Side-chain requirements of a minibinder against cyanobacterial PhoU

The surface covered by the binder was a largely helical face of PhoU, the phosphate-specific transport system accessory protein of Cyanophyceae. It combined a stretch of aliphatic side chains with acidic and basic residues and an adjoining loop. All structures and changes in binding described here were predicted by computation rather than observed in experiments.

Target sequence: MTISYSLNESKQFKHRSRRLEQDLLLMGALVEQSFRLAHSSLFQREIGAAEQIPQIDRKIDRFYHQIEIECAELMAIVSPAAQDLRRLSAFMQMVRDLERIGDYAKDISEISLKLFPYPVAHPCLPAIEQMSHHARAMLEASLAALSNLDGTAGPTVHKLDDVVDRAYDEIYQTLASQRNLQGSVEPTILLALTIRHLERMADHATNIAYRVTFIVTGSRKLVKDKGNG

Starting binder sequence: MDNLEKIIELVKEYYGGNVELLEKLIEAVEKSKDKSELIVELIKIFDEFPSHDMDNEINLMEAVVDYFEELKDEKR

The binder had 76 residues, so every residue numbered above 100 here belongs to the target. In the binder's third helix, Ile39, Val40 and Ile43 lay against target residues including Ala176, Ile189, Ala192 and Leu193, while Asp47 paired with Arg196 and Arg200. In its fourth helix, Met54, Ile58, Met61 and Val65 supplied further packing, and Asp55 paired with Lys114. A script chose the mutations, and each trial was made on, and compared with, the best design up to that point, called the working design.

Trial 1. The mutation E62K, in the fourth helix, greatly improved the modelled interface. Binder Glu62 had placed a negative charge close to target Glu186, whereas lysine rested against that glutamate and formed a salt bridge with it. Turning repulsion into attraction probably contributed much of the gain. The third helix also gained contacts, with Val40 reaching Leu175, Asp47 lying against Arg196, and the Ile43 backbone hydrogen-bonding to Arg196. E62K was carried forward.

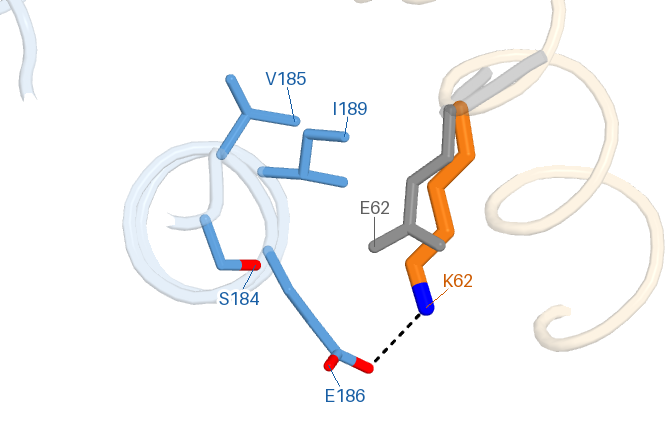
E62K beside target Val185, Glu186 and Ile189, with the old side chain in gray, the new one in orange and target residues in blue. In every panel, a dashed line is a polar contact in that particular model; a bond that most other predictions lack is treated as absent in the text.

Trial 2. With K62R, computed binding fell sharply. The lysine had been paired with target Glu186, but the arginine variant could not be placed reliably on the target, leaving no new contacts to interpret. Positive charge alone was evidently insufficient at this position, and Lys62 was retained.

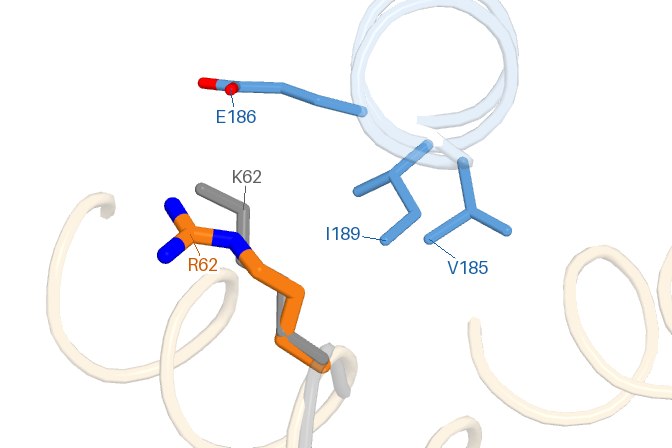
K62R with target Val185, Glu186 and Ile189.

Trial 3. E37D, which shortened an acidic side chain in the third helix, was predicted to destabilize the complex strongly. Both glutamate and aspartate only grazed target Ala176, so the contacts did not explain the result. Aspartate's lower helix propensity may have played a part. Glu37 stayed.

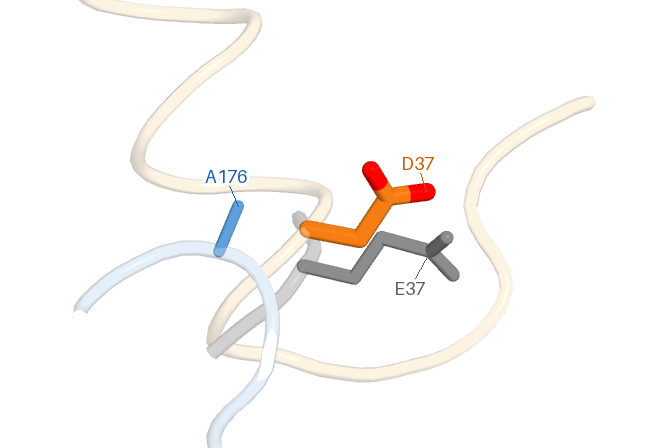
E37D with target Ala176.

Trial 4. E37Q and I43L were introduced together in the third helix, and the modelled interface deteriorated markedly. Gln37 remained as marginal to target Ala176 as the glutamate had been. Leu43 kept contact with Tyr172 and Ala192 but lost isoleucine's packing against Leu193 and Arg196, along with the backbone hydrogen bond to Arg196. Nearby, binder Val40 left Leu175 and gained a backbone hydrogen bond to Tyr172. Neither mutation could be blamed separately, and both were discarded.

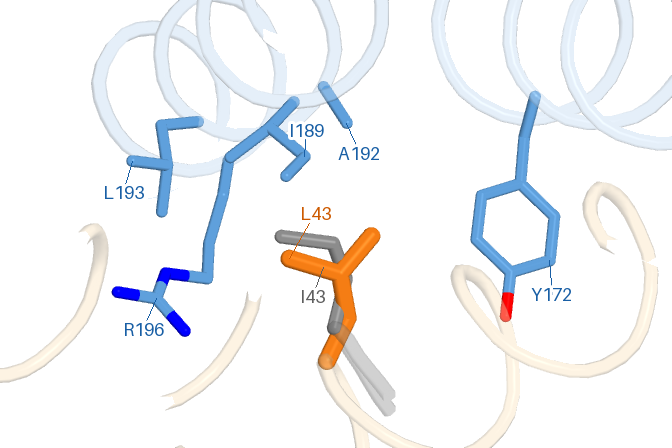
I43L among target Tyr172, Ala192, Leu193 and Arg196.

Trial 5. Combining K35L in the third helix with M54R in the fourth lowered computed binding substantially. Binder Lys35 had contacted Leu181 and Val185 and hydrogen-bonded to the Leu181 backbone, while Met54 had lain against Asp107, Ile111 and Leu193. No dependable bound arrangement emerged for the variant. Arginine may have been ill suited to methionine's partly nonpolar site, although the two effects were not separated. The pair was dropped.

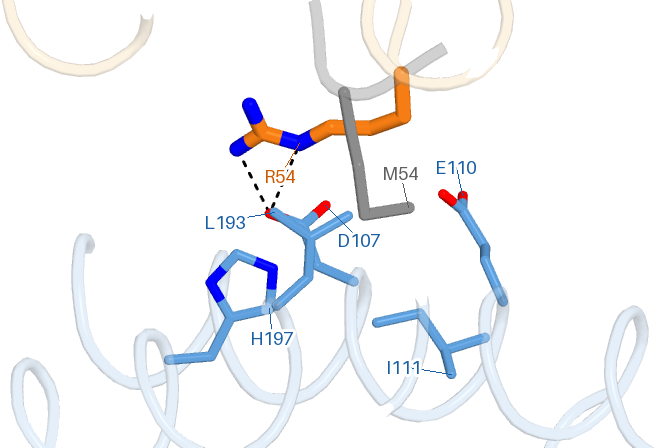
M54R with target Asp107, Glu110, Ile111, Leu193 and His197.

Trial 6. The third-helix mutation F46H caused a large deterioration of the modelled interface. Phe46 had only brushed target Arg196, whereas histidine rested on Leu193. Binder Asp47 gained a salt bridge to Arg196 and Met54 reached Glu110, but the Ile43 backbone lost its hydrogen bond. These exchanges offered no clear explanation, and phenylalanine may instead have mattered to the binder's own fold. It was kept.

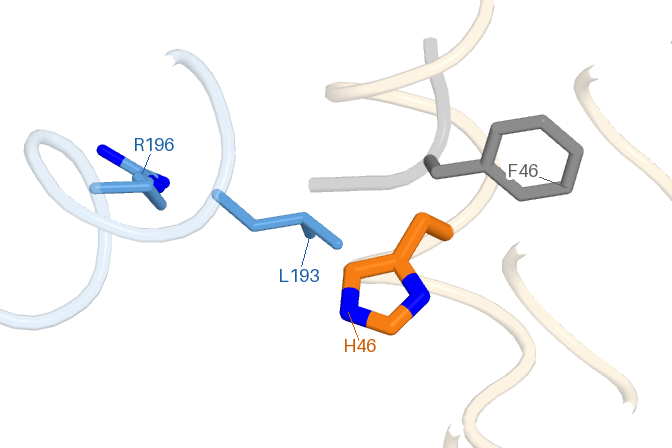
F46H with target Leu193 and Arg196.

Trial 7. K62I and V65I, both in the fourth helix, were together predicted to destabilize the complex severely. The variant's position on the target was too uncertain to assign contacts. Isoleucine could not have reproduced the salt bridge from Lys62 to target Glu186, a plausible cost, but the effect of enlarging Val65 beside Val185 remained unknown. Neither mutation was adopted.

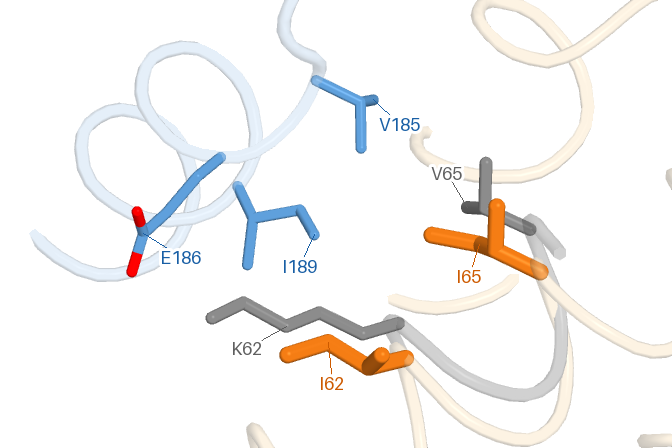
V65I and K62I with target Val185, Glu186 and Ile189.

Trial 8. Reversing a charge in a binder loop with D34K sent computed binding steeply down. Asp34 had formed a salt bridge with target Arg179. Lysine instead lay against Ser177 and hydrogen-bonded to its backbone, while binder Ser36 gained a bond to the Ala176 backbone. These contacts apparently did not compensate for bringing a positive charge near the arginine, and the working design was unchanged.

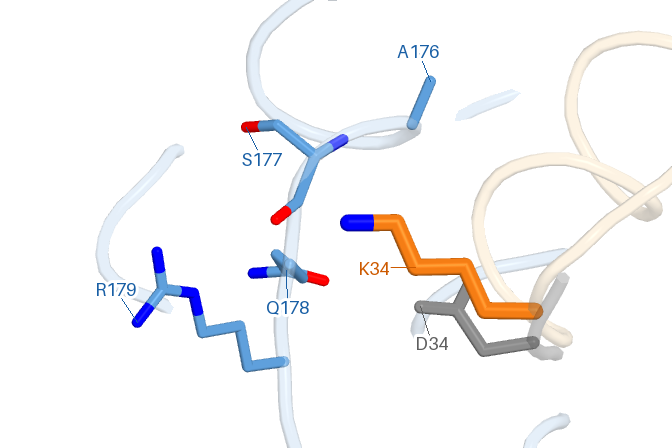
D34K with target Ala176, Ser177, Gln178 and Arg179.

Trial 9. After D47S, in the third helix, the modelled interface deteriorated greatly. Aspartate had rested against target Arg196 and formed a salt bridge with Arg200, whereas serine only hydrogen-bonded to Arg196. The Ile43 backbone also lost its bond to Arg196, although binder Val40 and Lys44 gained contacts with Tyr172. Leaving Arg200 without this partner may have been the main cost. The mutation was set aside.

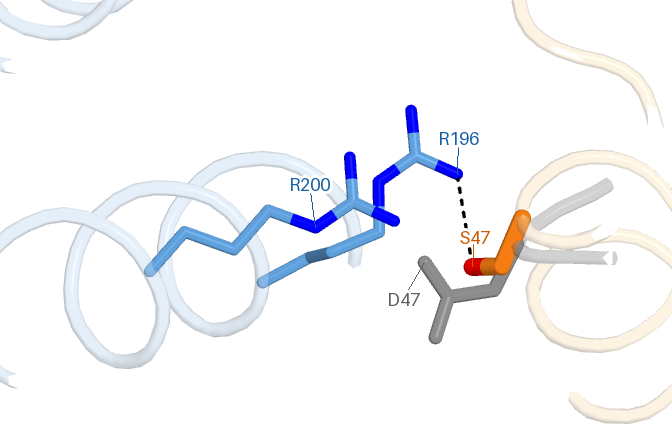
D47S with target Arg196 and Arg200.

Trial 10. D34G, K35A, S36G and D47S were made together and were predicted to stabilize the complex. Gly34 gave up the salt bridge to target Arg179, but Ala35, Gly36 and the unchanged Glu37 formed backbone-to-backbone hydrogen bonds with Arg179, Gln178 and Ala176, respectively. Smaller side chains plausibly let the start of the third helix approach the target loop more closely. Ser47 now hydrogen-bonded to both Arg196 and Arg200, which may explain why it was tolerated here, and binder Lys72 bonded to Asn180. No single mutation could be credited, and all four entered the working design.

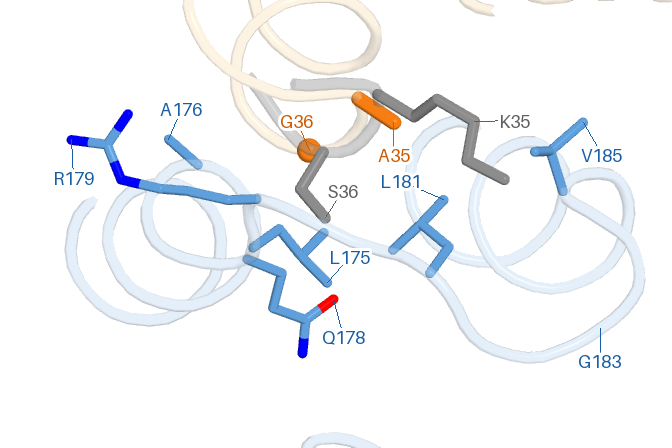
S36G and K35A with target Ala176, Gln178, Arg179 and Leu181.

Trial 11. The combination of E37M, I58L, K62H and R76K brought a large fall in computed binding. His62 touched target Glu186 and Ile189 but lacked lysine's salt bridge, and Leu58 kept Lys114 and Leu190 while losing Leu193. The Ile43 backbone bond to Arg196 also disappeared. Met37 preserved the backbone bond to Ala176, and the terminal residue 76 had no persistent target contact in either form. The fourth-helix losses were plausible causes, though not isolated, and the set was rejected.

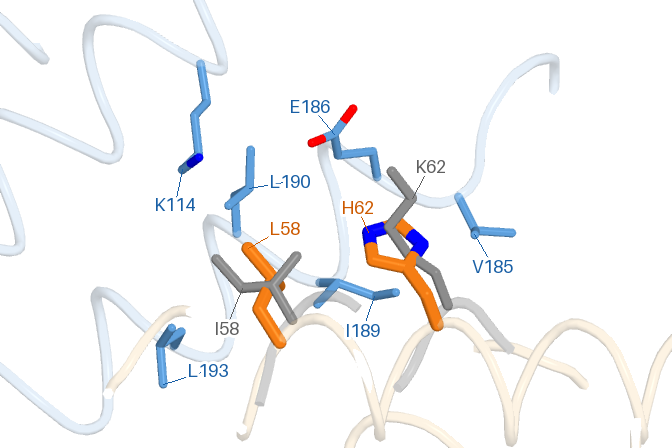
I58L and K62H with target Lys114, Glu186, Ile189, Leu190 and Leu193.

Trial 12. I43F, which put an aromatic ring into the third helix, was predicted to be strongly destabilizing to the complex. Phenylalanine still lay against target Ala192, Leu193 and Arg196, but lost the contact with Tyr172 and the backbone hydrogen bond to Arg196. The ring was probably too bulky or rigid for a site that accommodated an aliphatic side chain. Ile43 remained.

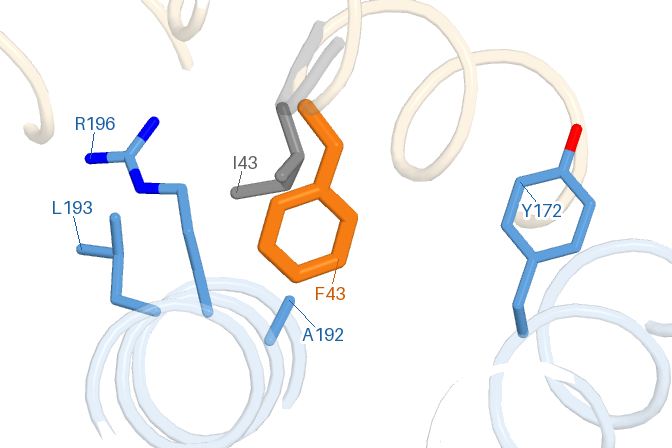
I43F with target Tyr172, Ala192, Leu193 and Arg196.

Trial 13. With V40M and K44D, one turn apart in the third helix, the modelled interface improved. Methionine kept valine's contacts with target Tyr172, Leu175 and Ala176 and extended to Ala192, while its backbone hydrogen-bonded to Tyr172. Lys44 had made no lasting contact, but Asp44 both lay against Tyr172 and hydrogen-bonded to it. Elsewhere, binder Met54 gained Leu193, whereas Ile43 lost Tyr172, Ile58 lost Leu190 and Lys72 lost Asn180. Fuller coverage around the tyrosine probably outweighed these losses, though the share of each mutation was unknown. Both were carried forward.

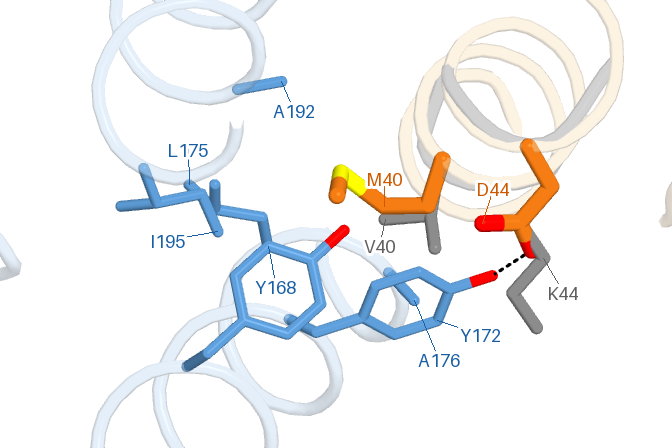
V40M and K44D with target Tyr172, Leu175, Ala176 and Ala192.

Trial 14. Pairing I43L with the loop mutation H52P left computed binding essentially unchanged. Leu43 matched isoleucine's packing against target Ala192, Leu193 and Arg196 and restored the backbone bond to Arg196, which the working design by then lacked. Residue 52 made no sustained target contact in either form, while binder Ile58 gained Leu190 and Met61 lost Leu193. Leucine thus seemed tolerable here, suggesting that the loss in trial 4 depended on E37Q or on the surrounding sequence. Neither mutation was retained.

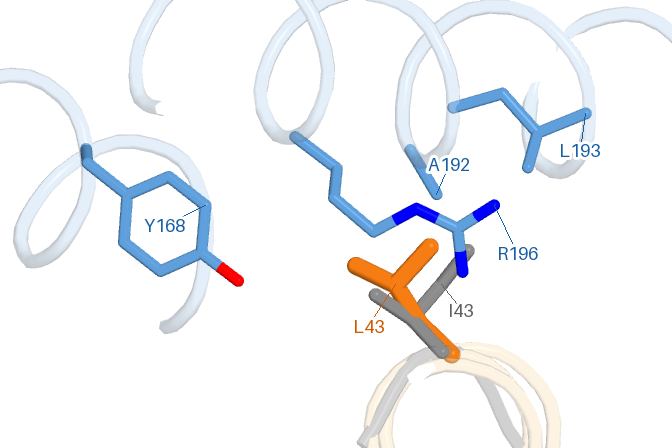
I43L with target Tyr168, Ala192, Leu193 and Arg196.

Trial 15. I39V, in the third helix, was predicted to leave the stability of the complex about the same. Valine contacted target Thr188 and Ile189 just as isoleucine had, although binder Met54 lost touch with His197. The smaller branched side chain appeared sufficient for this patch but offered no advantage, so Ile39 stayed.

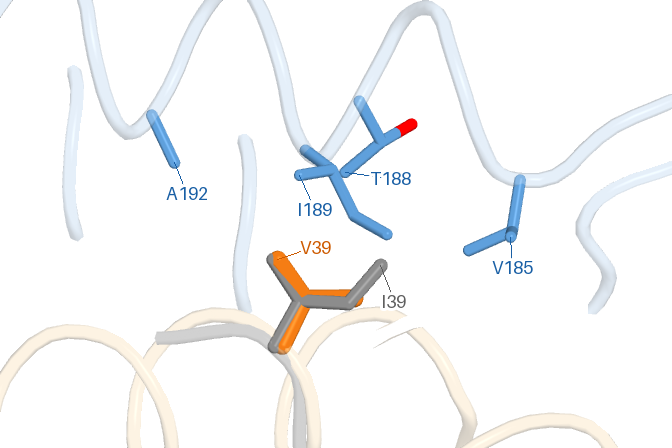
I39V with target Val185, Thr188, Ile189 and Ala192.

Trial 16. The modelled interface neither improved nor deteriorated appreciably with M54L, in the fourth helix. Methionine had spanned target Asp107, Ile111, Leu193 and His197, whereas leucine reached only Asp107. Binder Met61 also lost Leu193, and Lys62 lost its salt bridge to Glu186. The contacts did not account for the neutral outcome, which cautioned against treating any of them as indispensable. Met54 was kept.

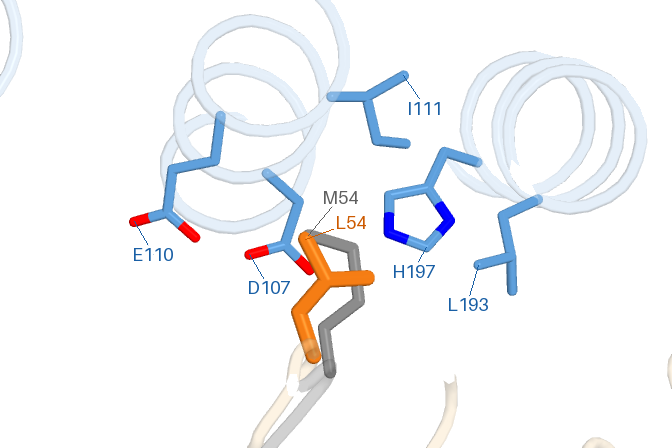
M54L with target Asp107, Ile111, Leu193 and His197.

Trial 17. Computed binding dropped heavily when M40N and I43V were combined in the third helix. Asn40 touched target Tyr172 and hydrogen-bonded to its backbone, but gave up methionine's contacts with Leu175, Ala176 and Ala192. Val43 kept isoleucine's partners. Binder Asp44 gained a salt bridge to Arg196, while Met54 lost Leu193 and His197 and Met61 lost Leu193. A short polar side chain on a nonpolar patch was the likelier cause, although valine may have contributed. Both mutations were discarded.

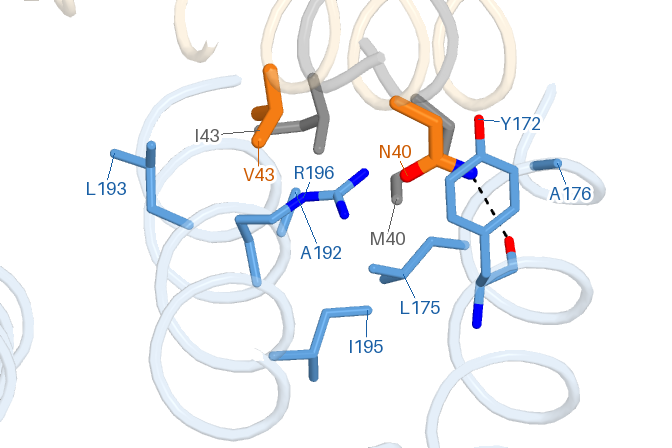
M40N and I43V with target Tyr172, Leu175, Ala176, Ala192, Leu193 and Arg196.

Trial 18. D55E, in the fourth helix, had little effect on the predicted stability of the complex. Glutamate preserved aspartate's salt bridge with target Lys114, and binder Ile58 gained contact with Leu190. The flexible lysine could presumably accommodate either length of acid. Asp55 remained in place.

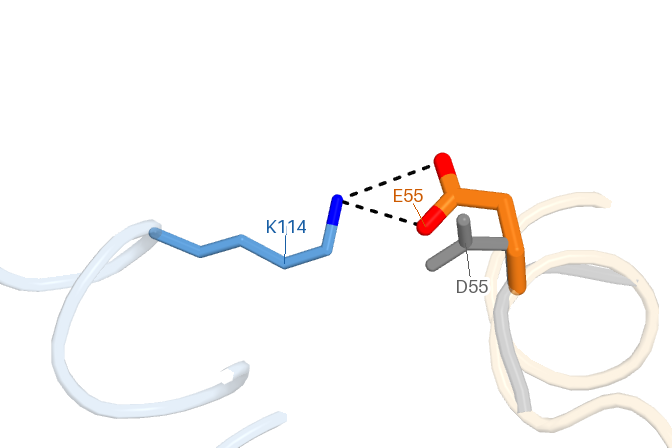
D55E with target Lys114.

The best design overall was the working design established in trial 13, which carried D34G, K35A, S36G, V40M, K44D, D47S and E62K. Its interface was predicted with confidence, and its computed binding was far above that of the starting design.

Final binder sequence: MDNLEKIIELVKEYYGGNVELLEKLIEAVEKSKGAGELIMELIDIFSEFPSHDMDNEINLMKAVVDYFEELKDEKR

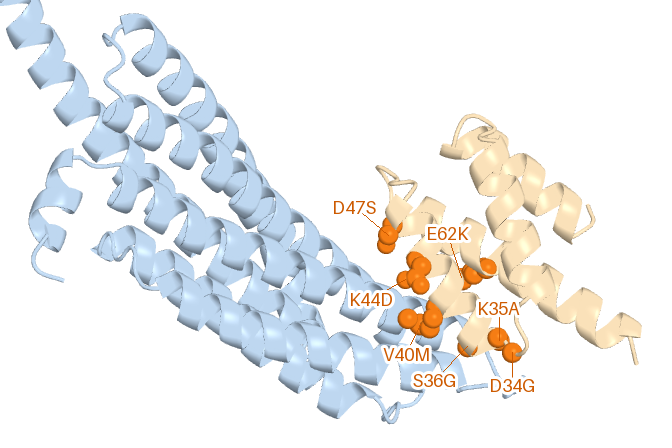
The whole final complex, with the target in pale blue, the binder in pale orange and side chains that differ from the start as orange spheres.

Taken together, the predictions favored a binder that covered the nonpolar stretch of this PhoU face with nonaromatic hydrophobic side chains. In the third helix, this meant isoleucine or valine at position 39 against Thr188 and Ile189, methionine at 40 reaching from Tyr172 to Ala192, and isoleucine at 43, where leucine was tolerated in one context. In the fourth helix, Met54, Ile58, Met61 and Val65 continued the packing across Ile111, Leu193, Ile189 and Val185, and leucine served about equally well at 54.

Around this core, the predictions favored lysine specifically at binder position 62, opposite Glu186, and accepted either acid at 55, opposite Lys114. Aspartate at 44, beside Tyr172, was favored together with Met40. Small residues at 34 to 36, where the binder met the target loop backbone to backbone, were favored as a group with Ser47, which faced Arg200 and had been unfavorable on its own.

The substitutions to avoid, on the computed evidence, were arginine or glutamate at binder position 62, lysine at 34, aspartate at 37, phenylalanine at 43 and histidine at 46. Asparagine at 40 and arginine at 54 were also suspect, although each was tested only in combination. The results at positions 37 and 46 further suggested that a side chain with little target contact was not necessarily free to change.